# Designing a minibinder for a Rhodococcus anti-anti-sigma factor

The target is an anti-anti-sigma factor from Rhodococcus triatomae.

Target sequence: MPVSLMDARISELTSPVFPTVGDVQFSTVPLGFESAVLMISGEIDIVSAPPLRENLRVRVQEYRTLVVDFSGVDFFGSAGLGLFDTLEQAERDKGLEFEVVYGRSVARMLRAAALDAQWPSCASIYDAVREVETRGHRSLAPAV

Starting binder: NRREERRERYERRLENGTEEEFEREFERLREENPDFLLYQIEALGFDDSPSLEEAFERLERFFRNNPEIFILVLEEFEEQ

Predicted starting complex, target first:
């Protein structure tokens, strides 16, 4: 197996690790070398949100496009809103293209914060990936 | 329409397929693009496995439990 630049990038010296707390899980699933799905599950609150946000900060530097799948999140408190702030900052600072998928718990919090129109959920991970790929083009294709 | 047709085709392949259909598609990816699967193994944290074969087994199990993601991976591989 040849040594690759990806092996060197993932080495212990270059891969920050922020352990999650409680039953929270954070998984990164590459779809290509510049795109990934981030899967988040469990209960997001004031204790569990900070390590998730640190993990997210690393991932938004590693990929040009992301889908963040919150559908496994059973509880989403206001401390979780910082995850959306991180995504928005990366969009602004580095041109990150992202979409989100979420269920009832995140929808309730966004609605309570009057942010649900700003970050609407895609219906599925599949739809979210296709939306991000379509938007990743500099301009919309002419109507066909 | 075209995207909907493509998605339905992949869903039909894996929903109607047996365990053998899934295994065949996974082995095809492994044979054709092993470096990408190794990248996924490392990103998911499966590189701490006792053997390379066990790391691939963990990845295969992950895709079995997340078939929508597997369909996306198959599509991205074909779009090259």
């Amino acid at each position: 197996m040849p040594v690759s630049l990806m092996d060197a990038r993932i080495s212990e010296l270059t891969s920050p690790v922020f352990p999650t707390v409680g039953d929270v899980q954070f998984s990164t699933v590459p779809l290509g070398f510049e795109s990934a799905v981030l899967m988040i599950s469990g209960e997001i609150d004031i204790v569990s949100a900070p390590p998730l946000r640190e993990n997210l900060r690393v991932r938004v530097q590693e990929y040009r496009t992301l889908v963040v799948d919150f559908s496994g999140v059973d509880f989403f408190g206001s401390a979780g809103l910082g995850l959306f702030d991180t995504l928005e900052q990366a969009e602004r600072d580095k041109g990150l293209e992202f979409e989100v998928v979420y269920g009832r718990s995140v929808a309730r919090m966004l609605r309570a914060a009057a942010l649900d129109a700003q970050w609407p959920s895609c219906a599925s991970i599949y739809d979210a990936v296709r939306e991000v790929e379509t938007r990743g083009h500099r301009s919309l294709a002419p109507a066909v | 329409n075209r995207r909907e047709e493509r998605r339905e085709r992949y869903e039909r392949r894996l929903e109607n397929g047996t365990e053998e259909e899934f295994e065949r598609e996974f082995e095809r990816l492994r044979e054709e693009n092993p470096d990408f699967l190794l990248y996924q193994i490392e990103a998911l944290g499966f590189d701490d496995s006792p053997s390379l074969e066990e790391a691939f087994e963990r990845l295969e199990r992950f895709f079995r439990n997340n078939p929508e993601i597997f369909i996306l991976v198959l599509e991205e591989f074909e779009e090259q």

Every structure and outcome here is a computational prediction, and none comes from an assay.

## Mutant 1

Q: Binder L72, in helix 5, packs against target I125, Y126 and V129. What does L72P do?

A: The modelled interaction gets much weaker, and no reliable binding pose emerges. Proline probably disrupts the helix while removing a hydrophobic contact.

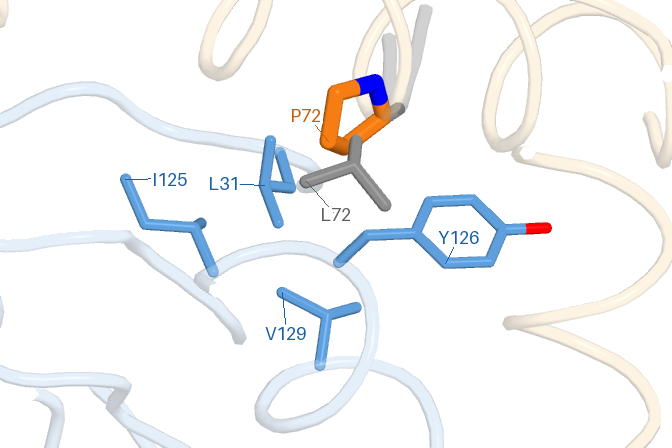
L72P overlaid on the earlier pose near target I125, Y126 and V129, with the old side chain gray, the new one orange and target residues blue. Only one of the repeated predictions is pictured each time, with dashes for its possible hydrogen bonds; only those that persist from model to model count as bonds in the text.

## Mutant 2

Q: Binder L44 grazes target S27–V29, E68 hydrogen-bonds to the backbone of target I125 and Y126, and L72 packs alongside. How does L44P/E68G/L72F fare?

A: It underperforms badly in silico, with no dependable pose. Proline and glycine may destabilize helices 3 and 5, so the phenylalanine cannot be judged separately.

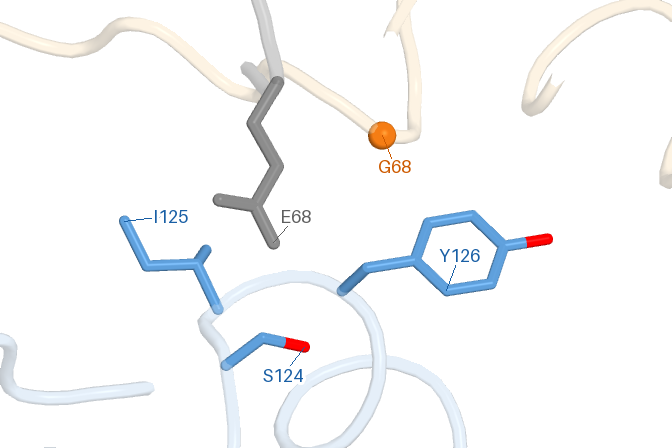
E68G overlaid on the earlier pose near target S124, I125 and Y126.

## Mutant 3

Q: Binder R7 and L72 both touch target Y126, Q40 hydrogen-bonds to target P30's backbone, and L52 has no steady contact. What follows from R7K/Q40D/L52Q/L72K?

A: The modelled interface deteriorates sharply, leaving the pose uncertain. Plausibly, lysine suits the hydrophobic patch poorly, and aspartate cannot donate glutamine's hydrogen bond.

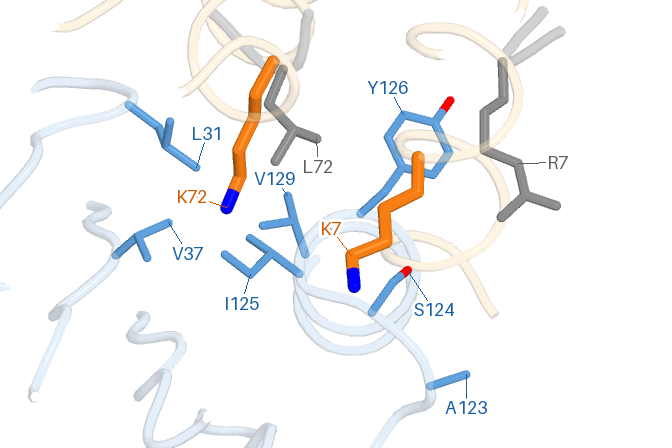
L72K and R7K overlaid on the earlier pose near target I125, Y126 and V129.

## Mutant 4

Q: In helix 1, binder R3 grazes target R130 and Y10 has no steady contact. Q40, in helix 3, bonds to target P30. What about R3E/Y10F/Q40H?

A: This mutant outperforms the start in silico and becomes the best design so far. F10 packs on target Y126, H40 keeps the backbone bond, and E3 makes no lasting contact. Binder R6 and L44 pick up target R130 and S27, respectively, while binder F36 loses most of its packing. The new aromatic contact may help, though no mutation is isolated here.

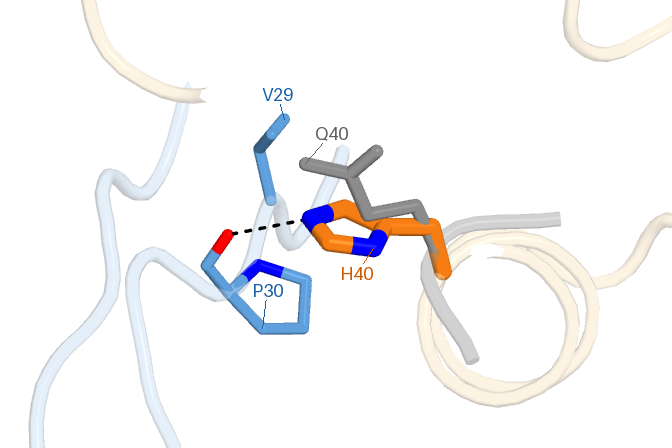
Q40H beside target V29 and P30.

## Mutant 5

Q: Binder R6 lies against the like-charged target R130, F36 brushes target L31, and H40 bonds to target P30. How does R6K/F36Y/H40W compare?

A: The modelled interaction weakens greatly, and the binder cannot be placed with confidence. Tryptophan may be too bulky beside the target strand, though the other mutations could contribute.

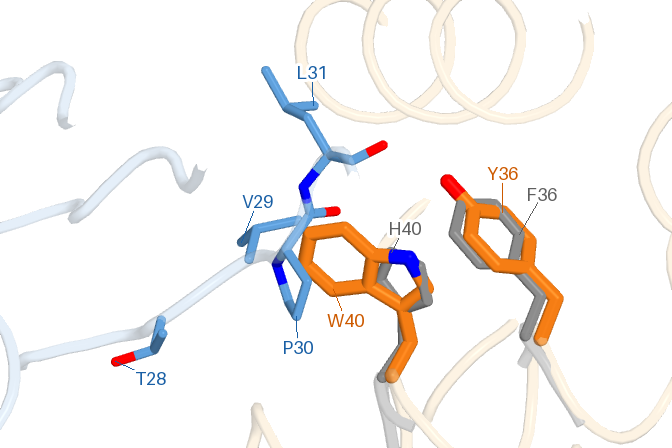
H40W and F36Y overlaid on the earlier pose near target T28–L31.

## Mutant 6

Q: Binder Y39 packs on target P30 and F33, E42 on target I10, and E76 on target L31, near the acidic E133. What does Y39H/E42I/E76Q do?

A: It falls far behind in silico, without a trustworthy pose. Losing tyrosine's broad ring against the target is one possible cause.

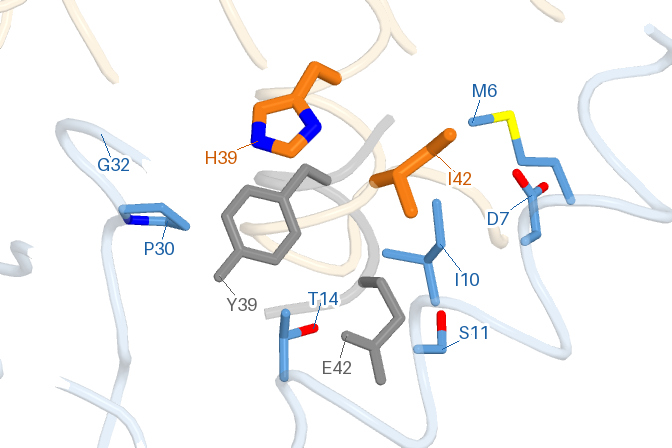
Y39H and E42I with target I10, T14, P30 and G32.

## Mutant 7

Q: Binder E42, in helix 3, rests on target I10. What happens with E42Q alone?

A: The modelled interaction is essentially unchanged, and the mutation is not kept. Q42 touches target I10, L13 and T14 and hydrogen-bonds to L13's backbone. Apparently the negative charge is dispensable, and extra contacts need not bring a gain.

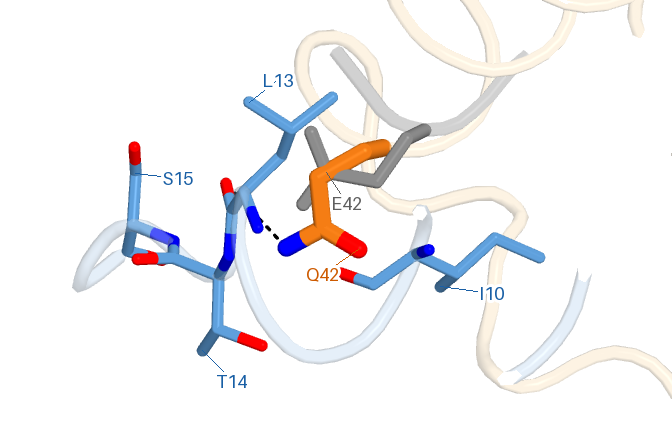
E42Q beside target I10, L13 and T14.

## Mutant 8

Q: Binder F10 packs against the ring of target Y126. What is the effect of F10S?

A: The modelled interface deteriorates severely. S10 still touches target Y126, but binder R7 loses both its packing there and its salt bridge to target D127. Binder R6 also stops packing on target R130. The phenyl ring probably helps seat helix 1 as a whole.

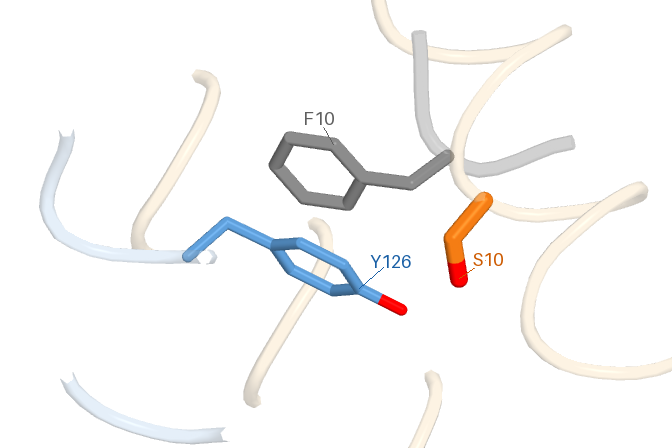
F10S beside target Y126.

## Mutant 9

Q: Binder E42 touches target I10, L52 has no steady contact, and V73 skims target V29–L31. How does E42K/L52I/V73Y fare?

A: It underperforms by a wide margin in silico. K42 still touches target I10, I52 reaches target M6, and Y73 packs on target L31 and bonds to P30's backbone. However, binder Y39, A43 and L72 lose target F33, T28 and I125, respectively. The larger Y73 may shift the binder off these contacts.

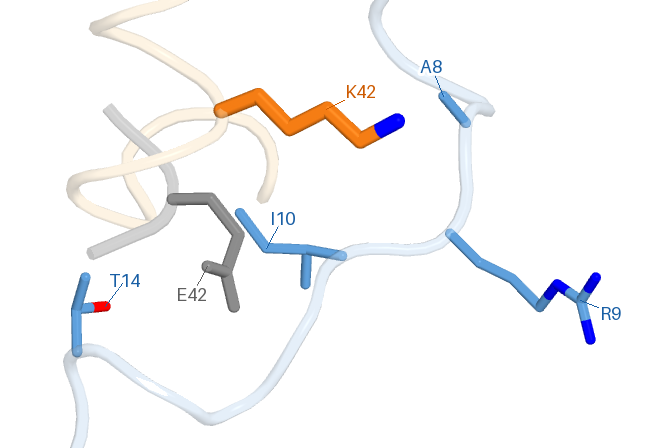
E42K near target R9, I10 and T14.

## Mutant 10

Q: Binder R6 touches target R130, R7 pairs with target D127, Y39 covers target P30 and F33, and L72 packs on target I125, Y126 and V129. What about R6D/R7E/Y39F/L72N?

A: The modelled interaction gets far weaker, with no settled pose. E7 would likely repel target D127, and N72 gives up hydrophobic packing, so the effect of F39 is unclear.

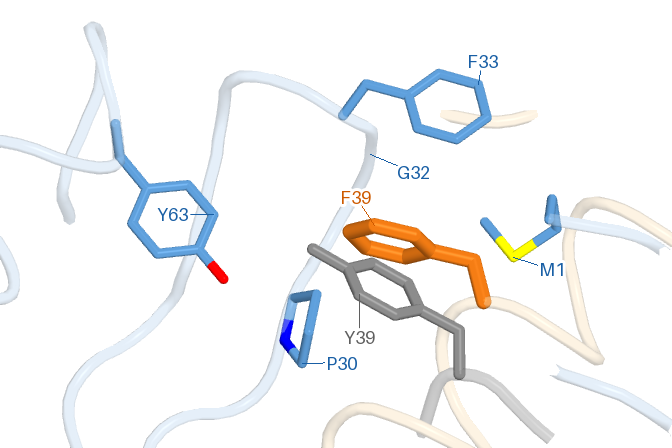
Y39F near target P30, F33 and Y63.

## Mutant 11

Q: Binder E76, in helix 5, touches target L31 and sits close to target E133. What does E76Y do?

A: The modelled interface improves, making this the best design so far. Y76 packs on target L31 and G32, and binder E3 gains a salt bridge to target R130. Tyrosine probably helps by covering the loop and removing a charge repulsion. E76Q also removed that charge, but its companion mutations obscured any effect.

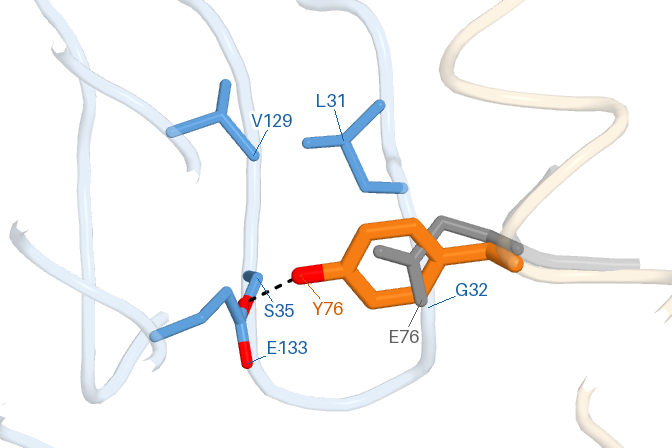
E76Y near target L31, G32 and E133.

## Mutant 12

Q: Binder F10 packs on target Y126, and Y39 and A43 on target P30. Y39 also hydrogen-bonds to target Y63, while loop residue D47 has no steady contact. What follows from F10L/Y39F/A43T/D47Y?

A: In silico it does much worse, and no credible pose remains. Losing the ring at 10, losing the hydroxyl at 39 or crowding position 43 could each contribute.

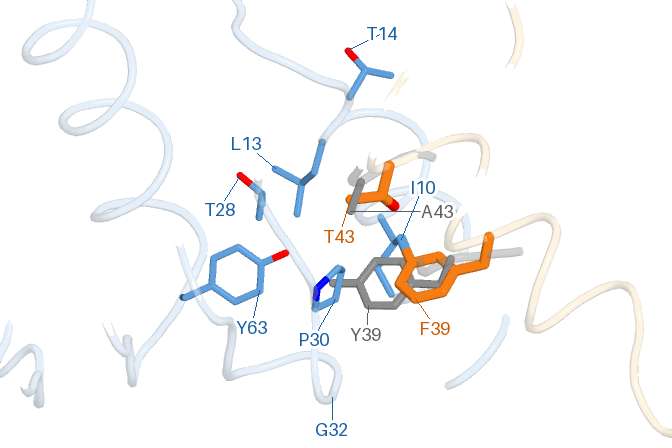
Y39F and A43T near target T28, P30 and Y63.

## Mutant 13

Q: Binder E3 pairs with target R130, while Y39, E42 and E68 hydrogen-bond to target Y63, T14 and the Y126 backbone, respectively. How does E3L/Y39L/E42L/E68I compare?

A: The modelled interface deteriorates drastically, and the pose is unresolved. The likely reason is that aliphatic side chains cannot make these polar bonds.

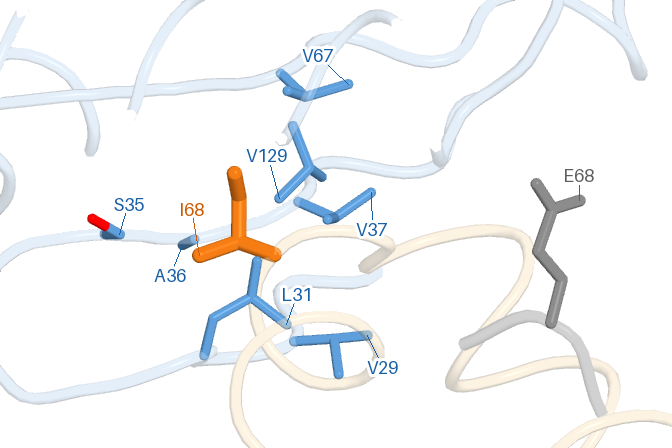
E68I overlaid on the earlier pose near target V29, V37 and V129.

## Mutant 14

Q: Binder R7 packs on target Y126 and forms a salt bridge with target D127. What happens with R7Y?

A: The modelled interaction gets weaker. Y7 still packs on target Y126 and bonds to it through its own backbone, and binder E68 gains a bond to target I125's backbone. These apparently fail to make up for the lost salt bridge.

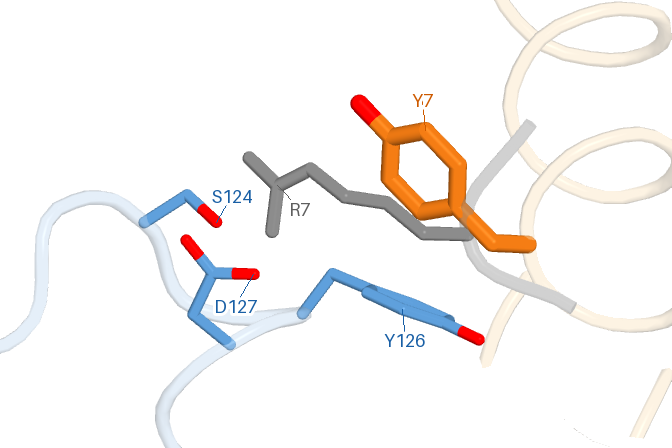
R7Y beside target Y126 and D127.

## Mutant 15

Q: Binder L44, in helix 3, packs on target strand residues S27 and T28. What does L44N do?

A: It underperforms heavily in silico. N44 hydrogen-bonds to target T28's backbone, and binder D35, H40 and D47 gain contacts with target R9, V29 and I10, respectively. Leucine's packing is lost, but the contacts do not explain so large a drop.

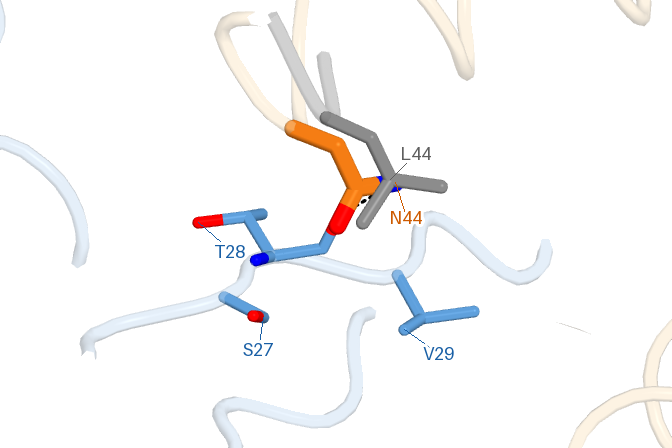
L44N beside target S27, T28 and V29.

## Mutant 16

Q: Binder R2 has no steady contact, L44 packs on target S27 and T28, F62 (helix 4) on target V29, and I69 (helix 5) on target V29, V37, M39 and I125. How does R2E/L44N/F62L/I69V fare?

A: The modelled interaction gets stronger, and all four mutations are kept. N44 now packs on target T28 as well as bonding to its backbone. L62 touches target S27, V69 loses only target V37, and E2 stays out of contact. Binder R6 gains a salt bridge to target E133, and binder N66 reaches target M39.

Since L44N was harmful alone, its effect seems to depend on context. Smaller side chains at 62 and 69 may let it settle against the strand, but no single mutation can be credited.

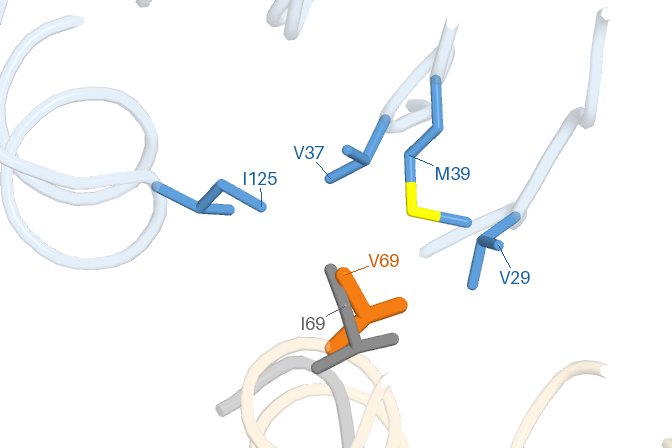
I69V among target V29, V37, M39 and I125.

## What the predictions favor

The best design overall is mutant 16, which carries R2E/R3E/Y10F/Q40H/L44N/F62L/I69V/E76Y. It far outperforms the start in silico and has a confidently predicted interface.

Final binder: NEEEERRERFERRLENGTEEEFEREFERLREENPDFLLYHIEANGFDDSPSLEEAFERLERLFRNNPEVFILVLEYFEEQ

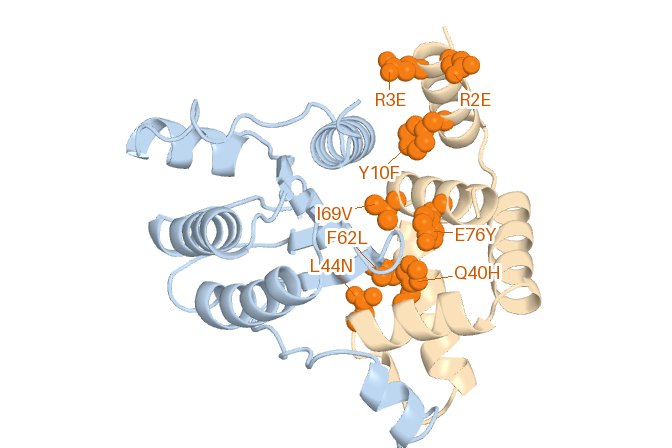
The final complex, with the target pale blue, the binder pale orange and side chains that differ from the start as orange spheres.

Around target Y126, the predictions favor phenylalanine at binder position 10 and arginine at 7, which pairs with target D127. Beside the target's L31–G32 loop, they favor tyrosine over glutamate at binder position 76. Single mutations support all three choices.

Other preferences rest mostly on combined mutations. Binder L72 and V69 supply hydrophobic packing around target Y126, I125, V29 and M39, while E68 bonds to the nearby backbone. Along target T28–P30, the models favor binder Y39, a small A43 and a moderately sized hydrogen-bonding residue such as histidine at 40. Binder position 42 accepts glutamate or glutamine, whereas N44 is tolerated only alongside other changes.

The predictions argue against proline in the contacting helices, a small polar residue at binder position 10, and giving up the positive charge at 7. More tentatively, they disfavor polar residues at 72, tryptophan at 40, and replacing several polar contacts with aliphatic side chains at once.